# Mutating a minibinder against ribosomal protein uS4

The target was small ribosomal subunit protein uS4 from Gammaproteobacteria.

Target sequence: MSDYGNQLREKQKLKRIYGVLERQFRNYYKKASQKKGSTGENLLQFLEQRLDNVVYRMGYGATRAEARQLVSHGAIEVNGKRVTIASYQVRAEDVVAVREKSRKQVRIQSSLEVAAQRGFVDWVEVDTAKMSGLFKRVPERIDLSADINESLVVELYSK

Starting minibinder: MSVAEELRELARRAKRRGLSEERQYERLKFFLSMAEAAGRADDPVVRRLRALGSERALRRWFRRLLREVR

Predicted starting complex, target first:
């Protein structure tokens, strides 16, 4: 497979993982390239900071698609305020919780039970009983999957 | 470290990071929640704050704490 083919495959893999379409993904790349530090790490961090992804990481949705649905339907609060924008950028020390009226949903309860059994990623902390979570910090590259080769994505967009 | 000391340190950190008043409140409330979940519900400060009985009273108590810490 050619260098271009490998680069494109890695981009499509990331887009599928995070559920992000090309225009928005390209915008994340552009932002990442303009920010200090590693463009590849910055890109992954922007994707991880998406509210739909954070909701998934905190176990409120069993998949990122389910988590996005929870967000768009108004089940999620950030710092006590309802936020319906899936791409909202969660910041360090933000509290992301299931809204009181939505806590009774069996699918959220089931998802959270499974997530608690498997364990949560190191950059979140979750009170499973109250369905409230803390986004402690933006994860660093070492925290993130080794199976992603973000350098290929950066190479693709640089030419 | 006691819950009281942890709350004061957390309040100082929230101020240093420049969190808005609403974010400071939510962060401190989350800490209280986790202290209860971790089996510290019998701590005198946790019991006192739980006994306040309303978000308004809790918010007022936390606001005072935030003013007092350096």
């Amino acid at each position: 497979m050619s260098d271009y083919g490998n680069q494109l495959r890695e981009k499509q893999k990331l887009k599928r993982i995070y559920g992000v379409l090309e225009r928005q993904f390209r915008n994340y790349y552009k932002k990442a390239s303009q920010k200090k530090g590693s463009t590849g790490e910055n890109l992954l961090q922007f994707l991880e900071q998406r509210l739909d992804n954070v909701v998934y990481r905190m176990g409120y949705g069993a998949t990122r698609a389910e988590a996005r649905q929870l967000v768009s339907h108004g089940a999620i609060e950030v710092n006590g305020k309802r936020v319906t924008i899936a791409s909202y950028q969660v910041r360090a020390e933000d509290v992301v919780a299931v809204r009181e009226k939505s806590r009774k949903q069996v699918r959220i309860q089931s998802s959270l039970e499974v997530a608690a059994q498997r364990g949560f990623v190191d950059w979140v902390e979750v009170d499973t009983a109250k369905m409230s979570g803390l986004f402690k910090r933006v994860p660093e590259r070492i925290d993130l999957s080794a199976d992603i080769n973000e350098s290929l994505v950066v190479e693709l967009y640089s030419k | 470290m006691s819950v009281a000391e942890e709350l004061r340190e957390l309040a100082r950190r929230a101020k240093r990071r420049g969190l808005s008043e609403e974010r400071q409140y939510e962060r401190l409330k989350f800490f209280l929640s986790m202290a209860e979940a971790a089996g510290r519900a019998d701590d005198p400060v946790v019991r006192r704050l739980r006994a306040l009985g309303s978000e308004r009273a809790l918010r007022r108590w936390f606001r005072r704490l935030l003013r007092e810490v350096r």

Every structure and binding effect described here was computed, and none was measured.

## F30→T

The first candidate put threonine in place of F30, on the binder's second helix. The phenylalanine ring had lain across the target's strands, touching V95, E125, S132, G133 and L134.

Consider the prediction for F30→T: binding was far weaker than with the starting design. No reliable bound arrangement emerged. A short, polar threonine probably could not cover the surface that the flat ring had buried, and F30 stayed.

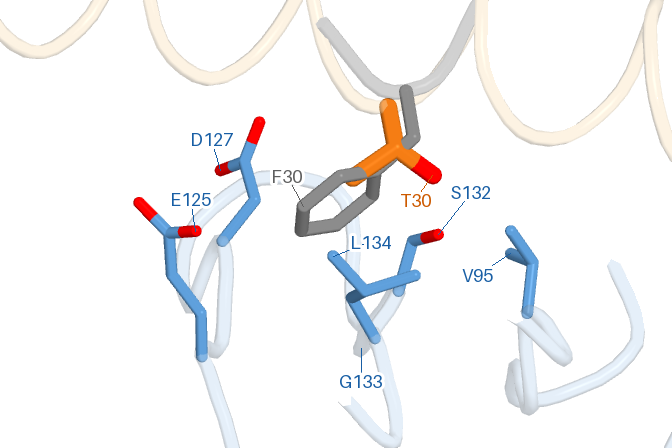
F30→T overlaid on the earlier design's pose near target V95, E125 and L134, with the old side chain gray, the new one orange and target residues blue. Here and below, any dashes link polar atoms that lie close in one sampled model; a bond that most other predictions lack is treated as absent in the text.

## S33→L/M34→R

Farther along that helix, the binder's S33 hydrogen-bonded to target D127, and M34 rested against target E125, V126 and D127. This candidate changed them to leucine and arginine.

The pair raised a flag for a large predicted loss of affinity and was dropped. Again, the binder could not be placed with confidence. Leucine may have crowded D127, or arginine may have fitted poorly despite the acidic neighbors, but the two effects could not be separated.

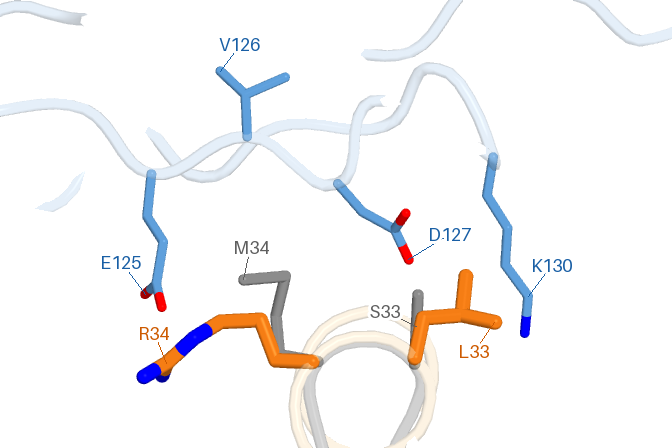
S33→L/M34→R overlaid on the earlier design's pose beside target E125, V126, D127 and K130.

## E26→A

The binder's E26, one turn before F30, sat against target N79 and V95. The mutation trimmed it to alanine.

After E26→A, the binder was predicted to hold the target more tightly than the starting design did. Alanine still touched both residues, and binder R13 gained a salt bridge to target E93. Glutamate had formed no salt bridge here, so removing it plausibly spared the cost of burying a charge in a close space. This became the best design so far.

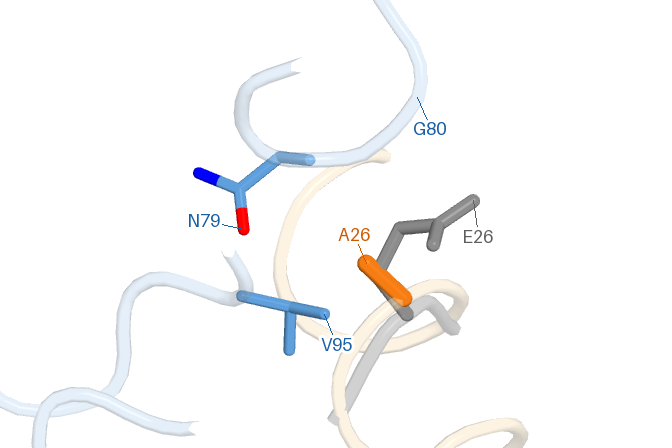
E26→A beside target N79, G80 and V95.

## R27→K/E36→S

Binder R27 formed a salt bridge with target E93 and leaned on L134, while binder E36 paired with target K130. They became lysine and serine.

I'd call this pair a loser for predicted binding, and it was not kept. K27 preserved the bridge to E93 but no longer reached L134. S36 made no lasting contact, and binder F30 slipped away from target V95. Either shortened side chain could have contributed to the loss.

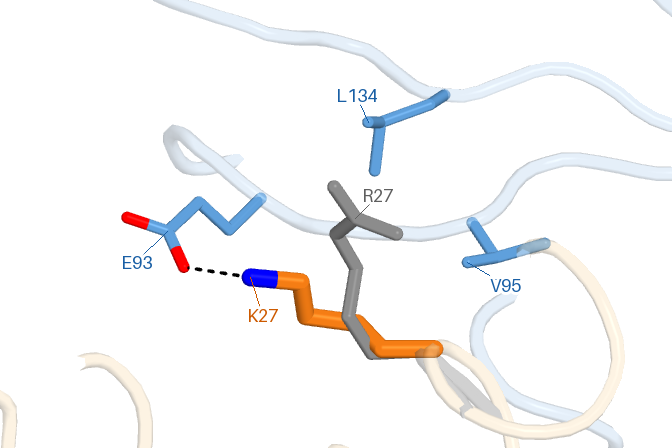
R27→K with target E93, V95 and L134.

## R17→W/L19→G

R17 on the binder's first helix and L19 in the following loop both touched target E93. This candidate swapped them for tryptophan and glycine.

Taken together, R17→W/L19→G worsened modelled binding, so both were set aside. Tryptophan still lay against E93, whereas glycine lost touch with the target. Removing a positive charge near a glutamate might have hurt, as might a more flexible loop stripped of its leucine.

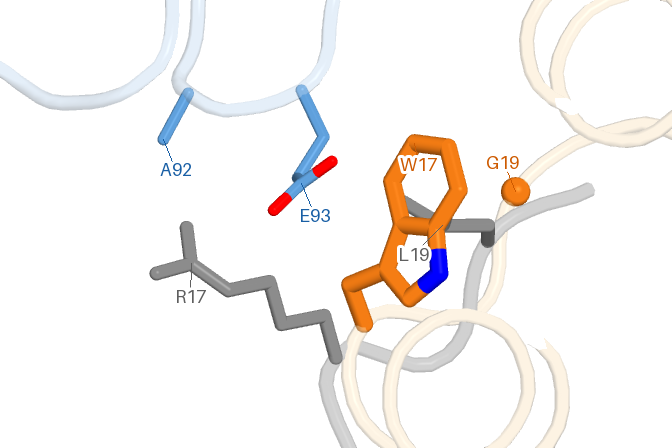
R17→W/L19→G near target A92 and E93.

## A26→F/F30→Y

Next came phenylalanine at binder position 26, where alanine touched target N79 and V95. It was paired with tyrosine at 30, adding a hydroxyl to the ring that covered the target's strands.

The flag here was for a steep predicted drop in affinity, and the candidate was discarded. F26 met N79 and G80 but left V95, and binder R23 came away from N79. Y30 kept most of the old ring's contacts and hydrogen-bonded to the backbone of target E125. New contacts also appeared from binder R27 to target E93 and binder S33 to target K130. Crowding at 26 seemed plausible, though tyrosine could have shared the blame.

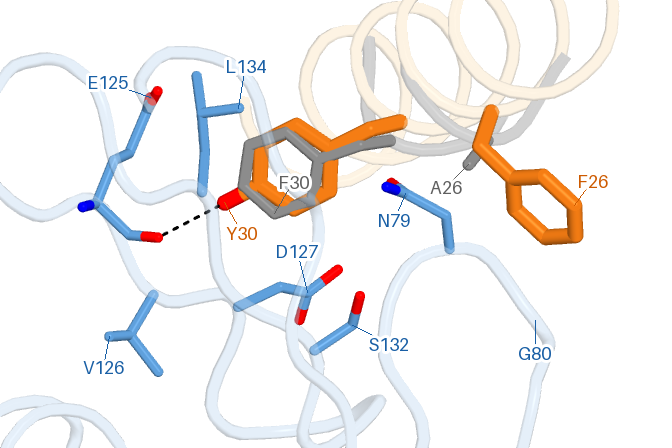
A26→F/F30→Y with target N79, G80, E125, D127 and L134.

## A26→I

This candidate changed only the binder's A26, replacing the methyl group beside target N79 and V95 with a branched isoleucine.

With A26→I, the binder's computed grip was far looser than that of the best design so far. Isoleucine touched the same residues, but binder R23 lost its contact with target R91 and its hydrogen bond to the A92 backbone, which binder R17 now bonded to. The extra bulk probably nudged the helix out of place, suggesting that alanine's small size mattered. A26 stayed.

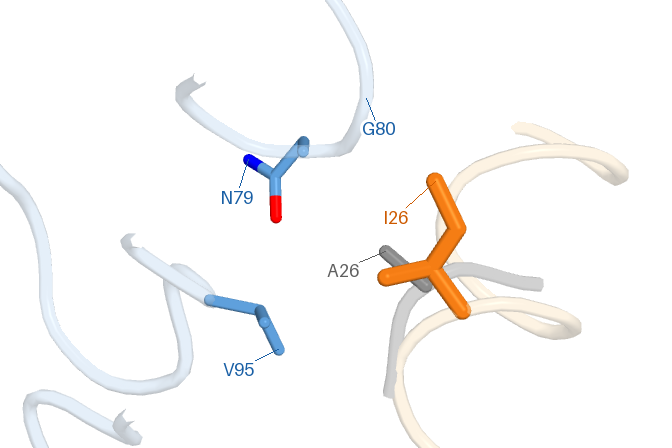
A26→I beside target N79, G80 and V95.

## E22→R/K29→M

Binder E22 formed a salt bridge with target K81, while binder K29 had no regular partner on the target. They became arginine and methionine.

I'd call E22→R/K29→M a winner for predicted binding. R22 lay along target N79 and K81, trading the salt bridge for a like charge nearby, and M29 stayed clear of the target. The contacts did not readily explain the gain. Arginine's packing or methionine's effect on the helix might have helped, but neither was tested alone. Both joined A26 in the best design so far.

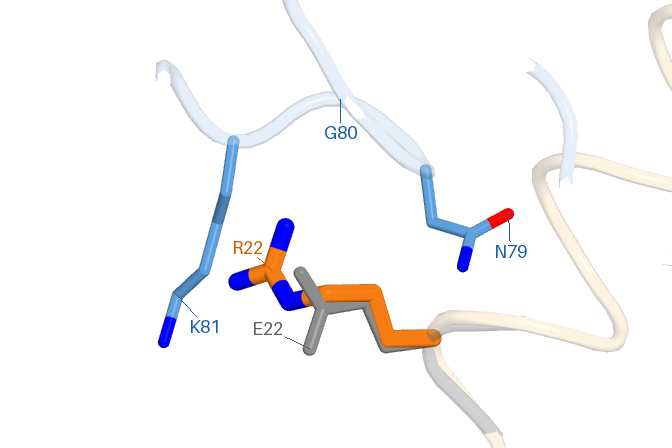
E22→R with target N79, G80 and K81.

## R17→K

The binder's R17, resting against target E93, became lysine, which carries the same charge on a smaller tip.

Consider R17→K, which left predicted binding about where it was. Lysine touched E93 too, so arginine's particular shape seemed unnecessary here. With no clear gain, R17 was retained.

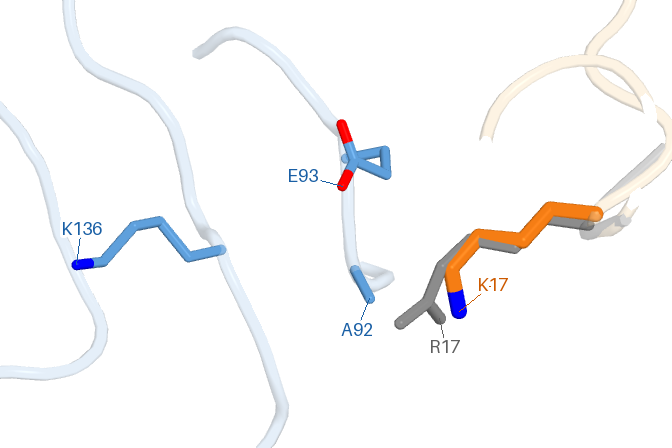
R17→K near target A92, E93 and K136.

## S33→N/M34→F

Asparagine replaced binder S33, the hydrogen-bond partner of target D127. Phenylalanine replaced binder M34, which now touched target E125 and D127.

This pair was flagged as making little difference to predicted affinity and was not adopted. F34 kept methionine's contacts, while N33 left D127 for target K130. Binder E36 lost its salt bridge to K130, binder R50 moved away from that like charge, and binder R27 settled against target E93. This end of the interface apparently tolerated some rearrangement, although gains and losses may have cancelled.

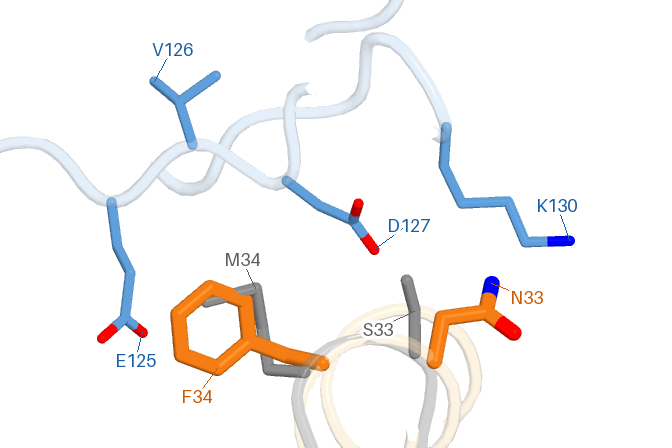
S33→N/M34→F beside target E125, V126, D127 and K130.

## L10→D/S33→N

Here the same change to binder S33, beside target D127, came with aspartate at L10, a first-helix residue that only grazed target E93.

After L10→D/S33→N, the modelled hold was much weaker than that of the best design so far, and the pair was rejected. D10 made no stable contact, and N33 again touched target K130. Binder R17 and R27 added contacts with E93, but R27 lost target L134, F30 lost target V95, and E36 lost its bridge to K130. Since N33 had been tolerated alongside F34, aspartate was the likelier cause, perhaps by unsettling the binder's fold or repelling E93.

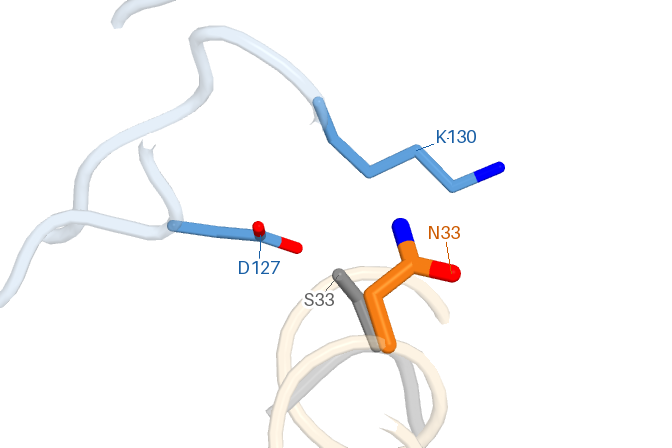
S33→N with target D127 and K130.

## F30→S

This candidate put serine at binder position 30, where the ring spanned target V95, E125, S132, G133 and L134.

I'd call F30→S a heavy loser for predicted binding, so phenylalanine remained. Serine reached only V95. The damage spread, with binder S33 and M34 both losing target D127, and binder L19 losing target E93. Together with the threonine result, this suggested that the ring seated the whole helix.

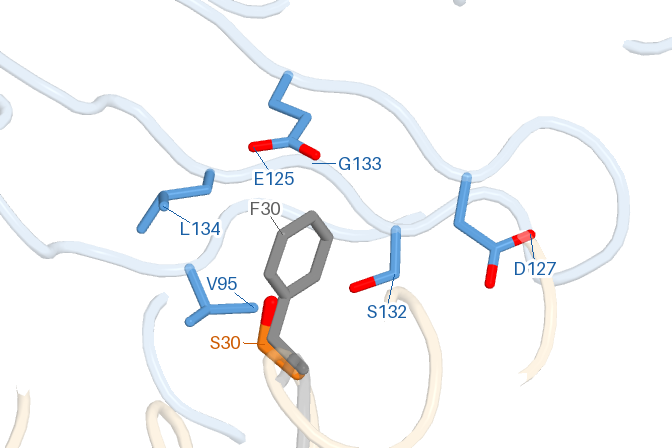
F30→S with target V95, E125, D127, S132, G133 and L134.

## S33→A

Changing binder S33 to alanine removed just the hydroxyl that bonded to target D127.

Consider S33→A, which left computed binding essentially alone. Alanine touched target K130, and binder R27 gained some packing against target E93. The hydrogen bond therefore looked dispensable when a small side chain took its place. Serine was kept.

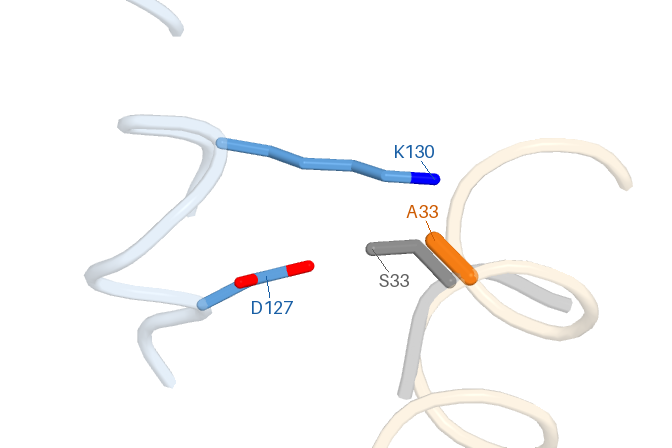
S33→A beside target D127 and K130.

## R23→Y

Binder R23 formed a salt bridge with target D94, hydrogen-bonded to the A92 backbone, and lay against N79 and the like-charged R91. It became tyrosine.

R23→Y drew a flag for a major predicted loss of affinity and was not kept. Tyrosine touched N79 and E93 and bonded to the E93 backbone, but gave up R91, A92 and D94. Binder R17 took over the bond to A92, while binder L19 lost E93. A rigid, neutral ring probably could not replace arginine's combination of reach, charge and hydrogen-bond donors.

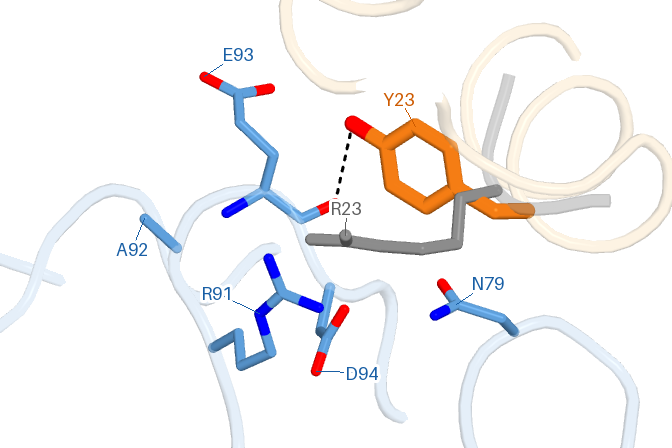
R23→Y among target N79, R91, A92, E93 and D94.

## F30→L/S33→L

Leucines replaced both binder F30, on the surface around target V95 and L134, and binder S33, the partner of target D127.

After this pair, the binder was expected to hold on far more loosely than the best design so far, and the pair was dropped. No dependable bound structure came out. Leucine at 30 kept the hydrophobic character but lacked the ring's flat face. However, L33 had also featured in an earlier poorly placed candidate, so the blame remained open.

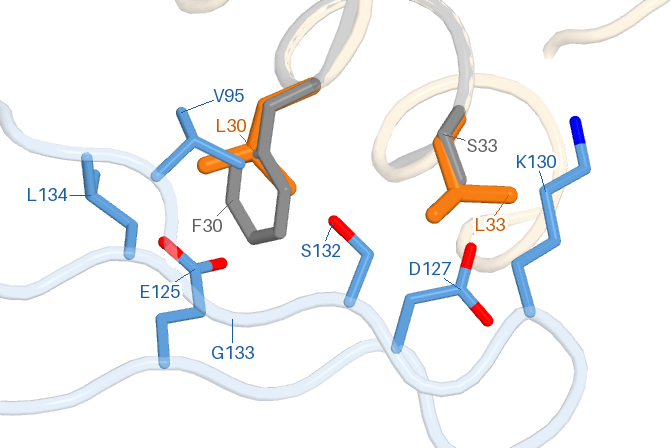
F30→L/S33→L overlaid on the earlier design's pose near target V95, D127, K130 and L134.

## R13→K/R27→K

Binder R13 and R27 both formed salt bridges with target E93, and R27 also touched target L134. Each became lysine.

I'd count this pair as a loss for predicted binding, and both arginines stayed. The lysines maintained the bridges, and binder R17 added another, but K27 again missed L134. Both candidates containing K27 fared worse, hinting that arginine's packing mattered beyond its charge, though neither isolated that mutation.

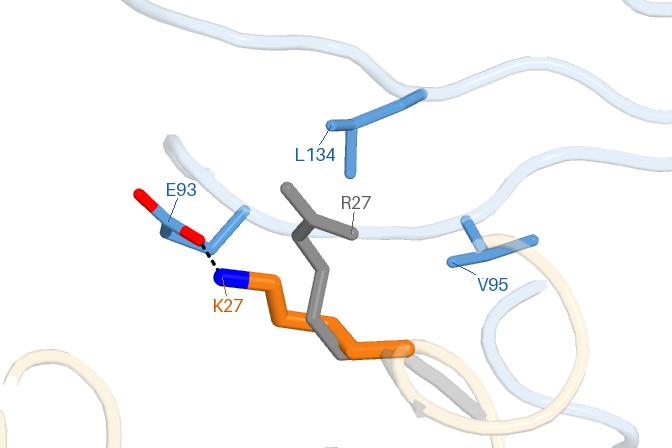
R27→K with target E93, V95 and L134.

## R23→Q

Glutamine replaced binder R23, putting a neutral hydrogen-bonding group where arginine had engaged target N79, R91, A92 and D94.

Consider R23→Q, which weakened modelled binding, though less drastically than tyrosine had. Q23 touched N79 and hydrogen-bonded to R91 and D94, but lacked the salt bridge and the bond to the A92 backbone. Those interactions apparently outweighed any relief from removing a positive charge beside R91, and R23 was retained.

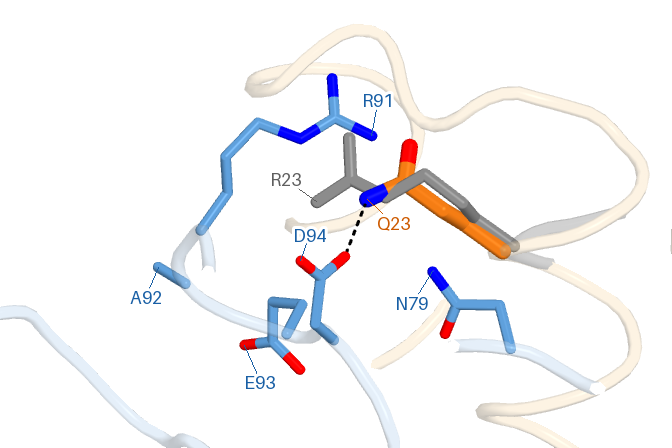
R23→Q among target N79, R91, A92, E93 and D94.

## S33→K

This mutation exchanged binder S33 for lysine, placing a positive charge where the hydroxyl had bonded to the acidic target D127.

The flag on S33→K was for a large predicted fall in affinity, so serine stayed. Lysine formed no salt bridge with D127 and instead lay against target K130. Binder E36 lost its bridge to K130, and binder R50 moved away from it. Similar shifts had been tolerated with S33→N/M34→F, so lysine's length and its charge beside K130 were the likelier problems.

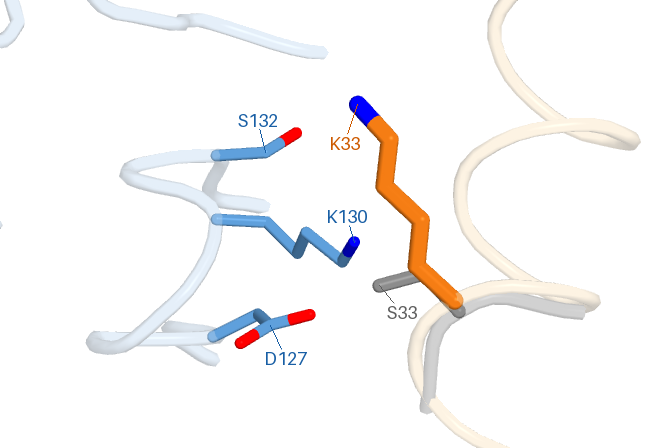
S33→K near target D127, K130 and S132.

## The best design and what uS4 favors

The best design overall carried E22→R/E26→A/K29→M. It was predicted to bind far better than the starting design, with a confidently modelled interface.

Final sequence: MSVAEELRELARRAKRRGLSERRQYARLMFFLSMAEAAGRADDPVVRRLRALGSERALRRWFRRLLREVR

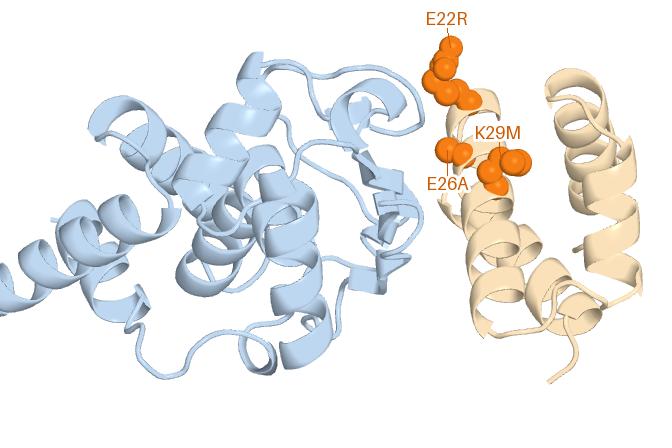
The whole final complex, with the target pale blue, the binder pale orange and the side chains that differ from the start as orange spheres.

The predictions favored an interface built on the binder's second helix, anchored by F30 and R23. Position 30 needed broad coverage of the target surface around V95, G133 and L134, and no candidate that replaced phenylalanine held up. Position 23 favored arginine, reaching target D94 and the A92 backbone. Between them, position 26 did best with a small, uncharged alanine against target N79 and V95.

Around target E93, the predictions favored keeping binder R13, L19 and R27, though these were only changed in pairs, with either arginine or lysine at 17. R22 and M29 earned their place only together. Near target D127 and K130, binder position 33 accepted serine or alanine, as well as asparagine alongside F34.

The predictions argued against small polar residues at binder position 30, bulk at 26, neutral replacements at 23, lysine at 33 and probably aspartate at 10. Above all, they favored side chains that fitted the space and left F30 and R23 seated on the target.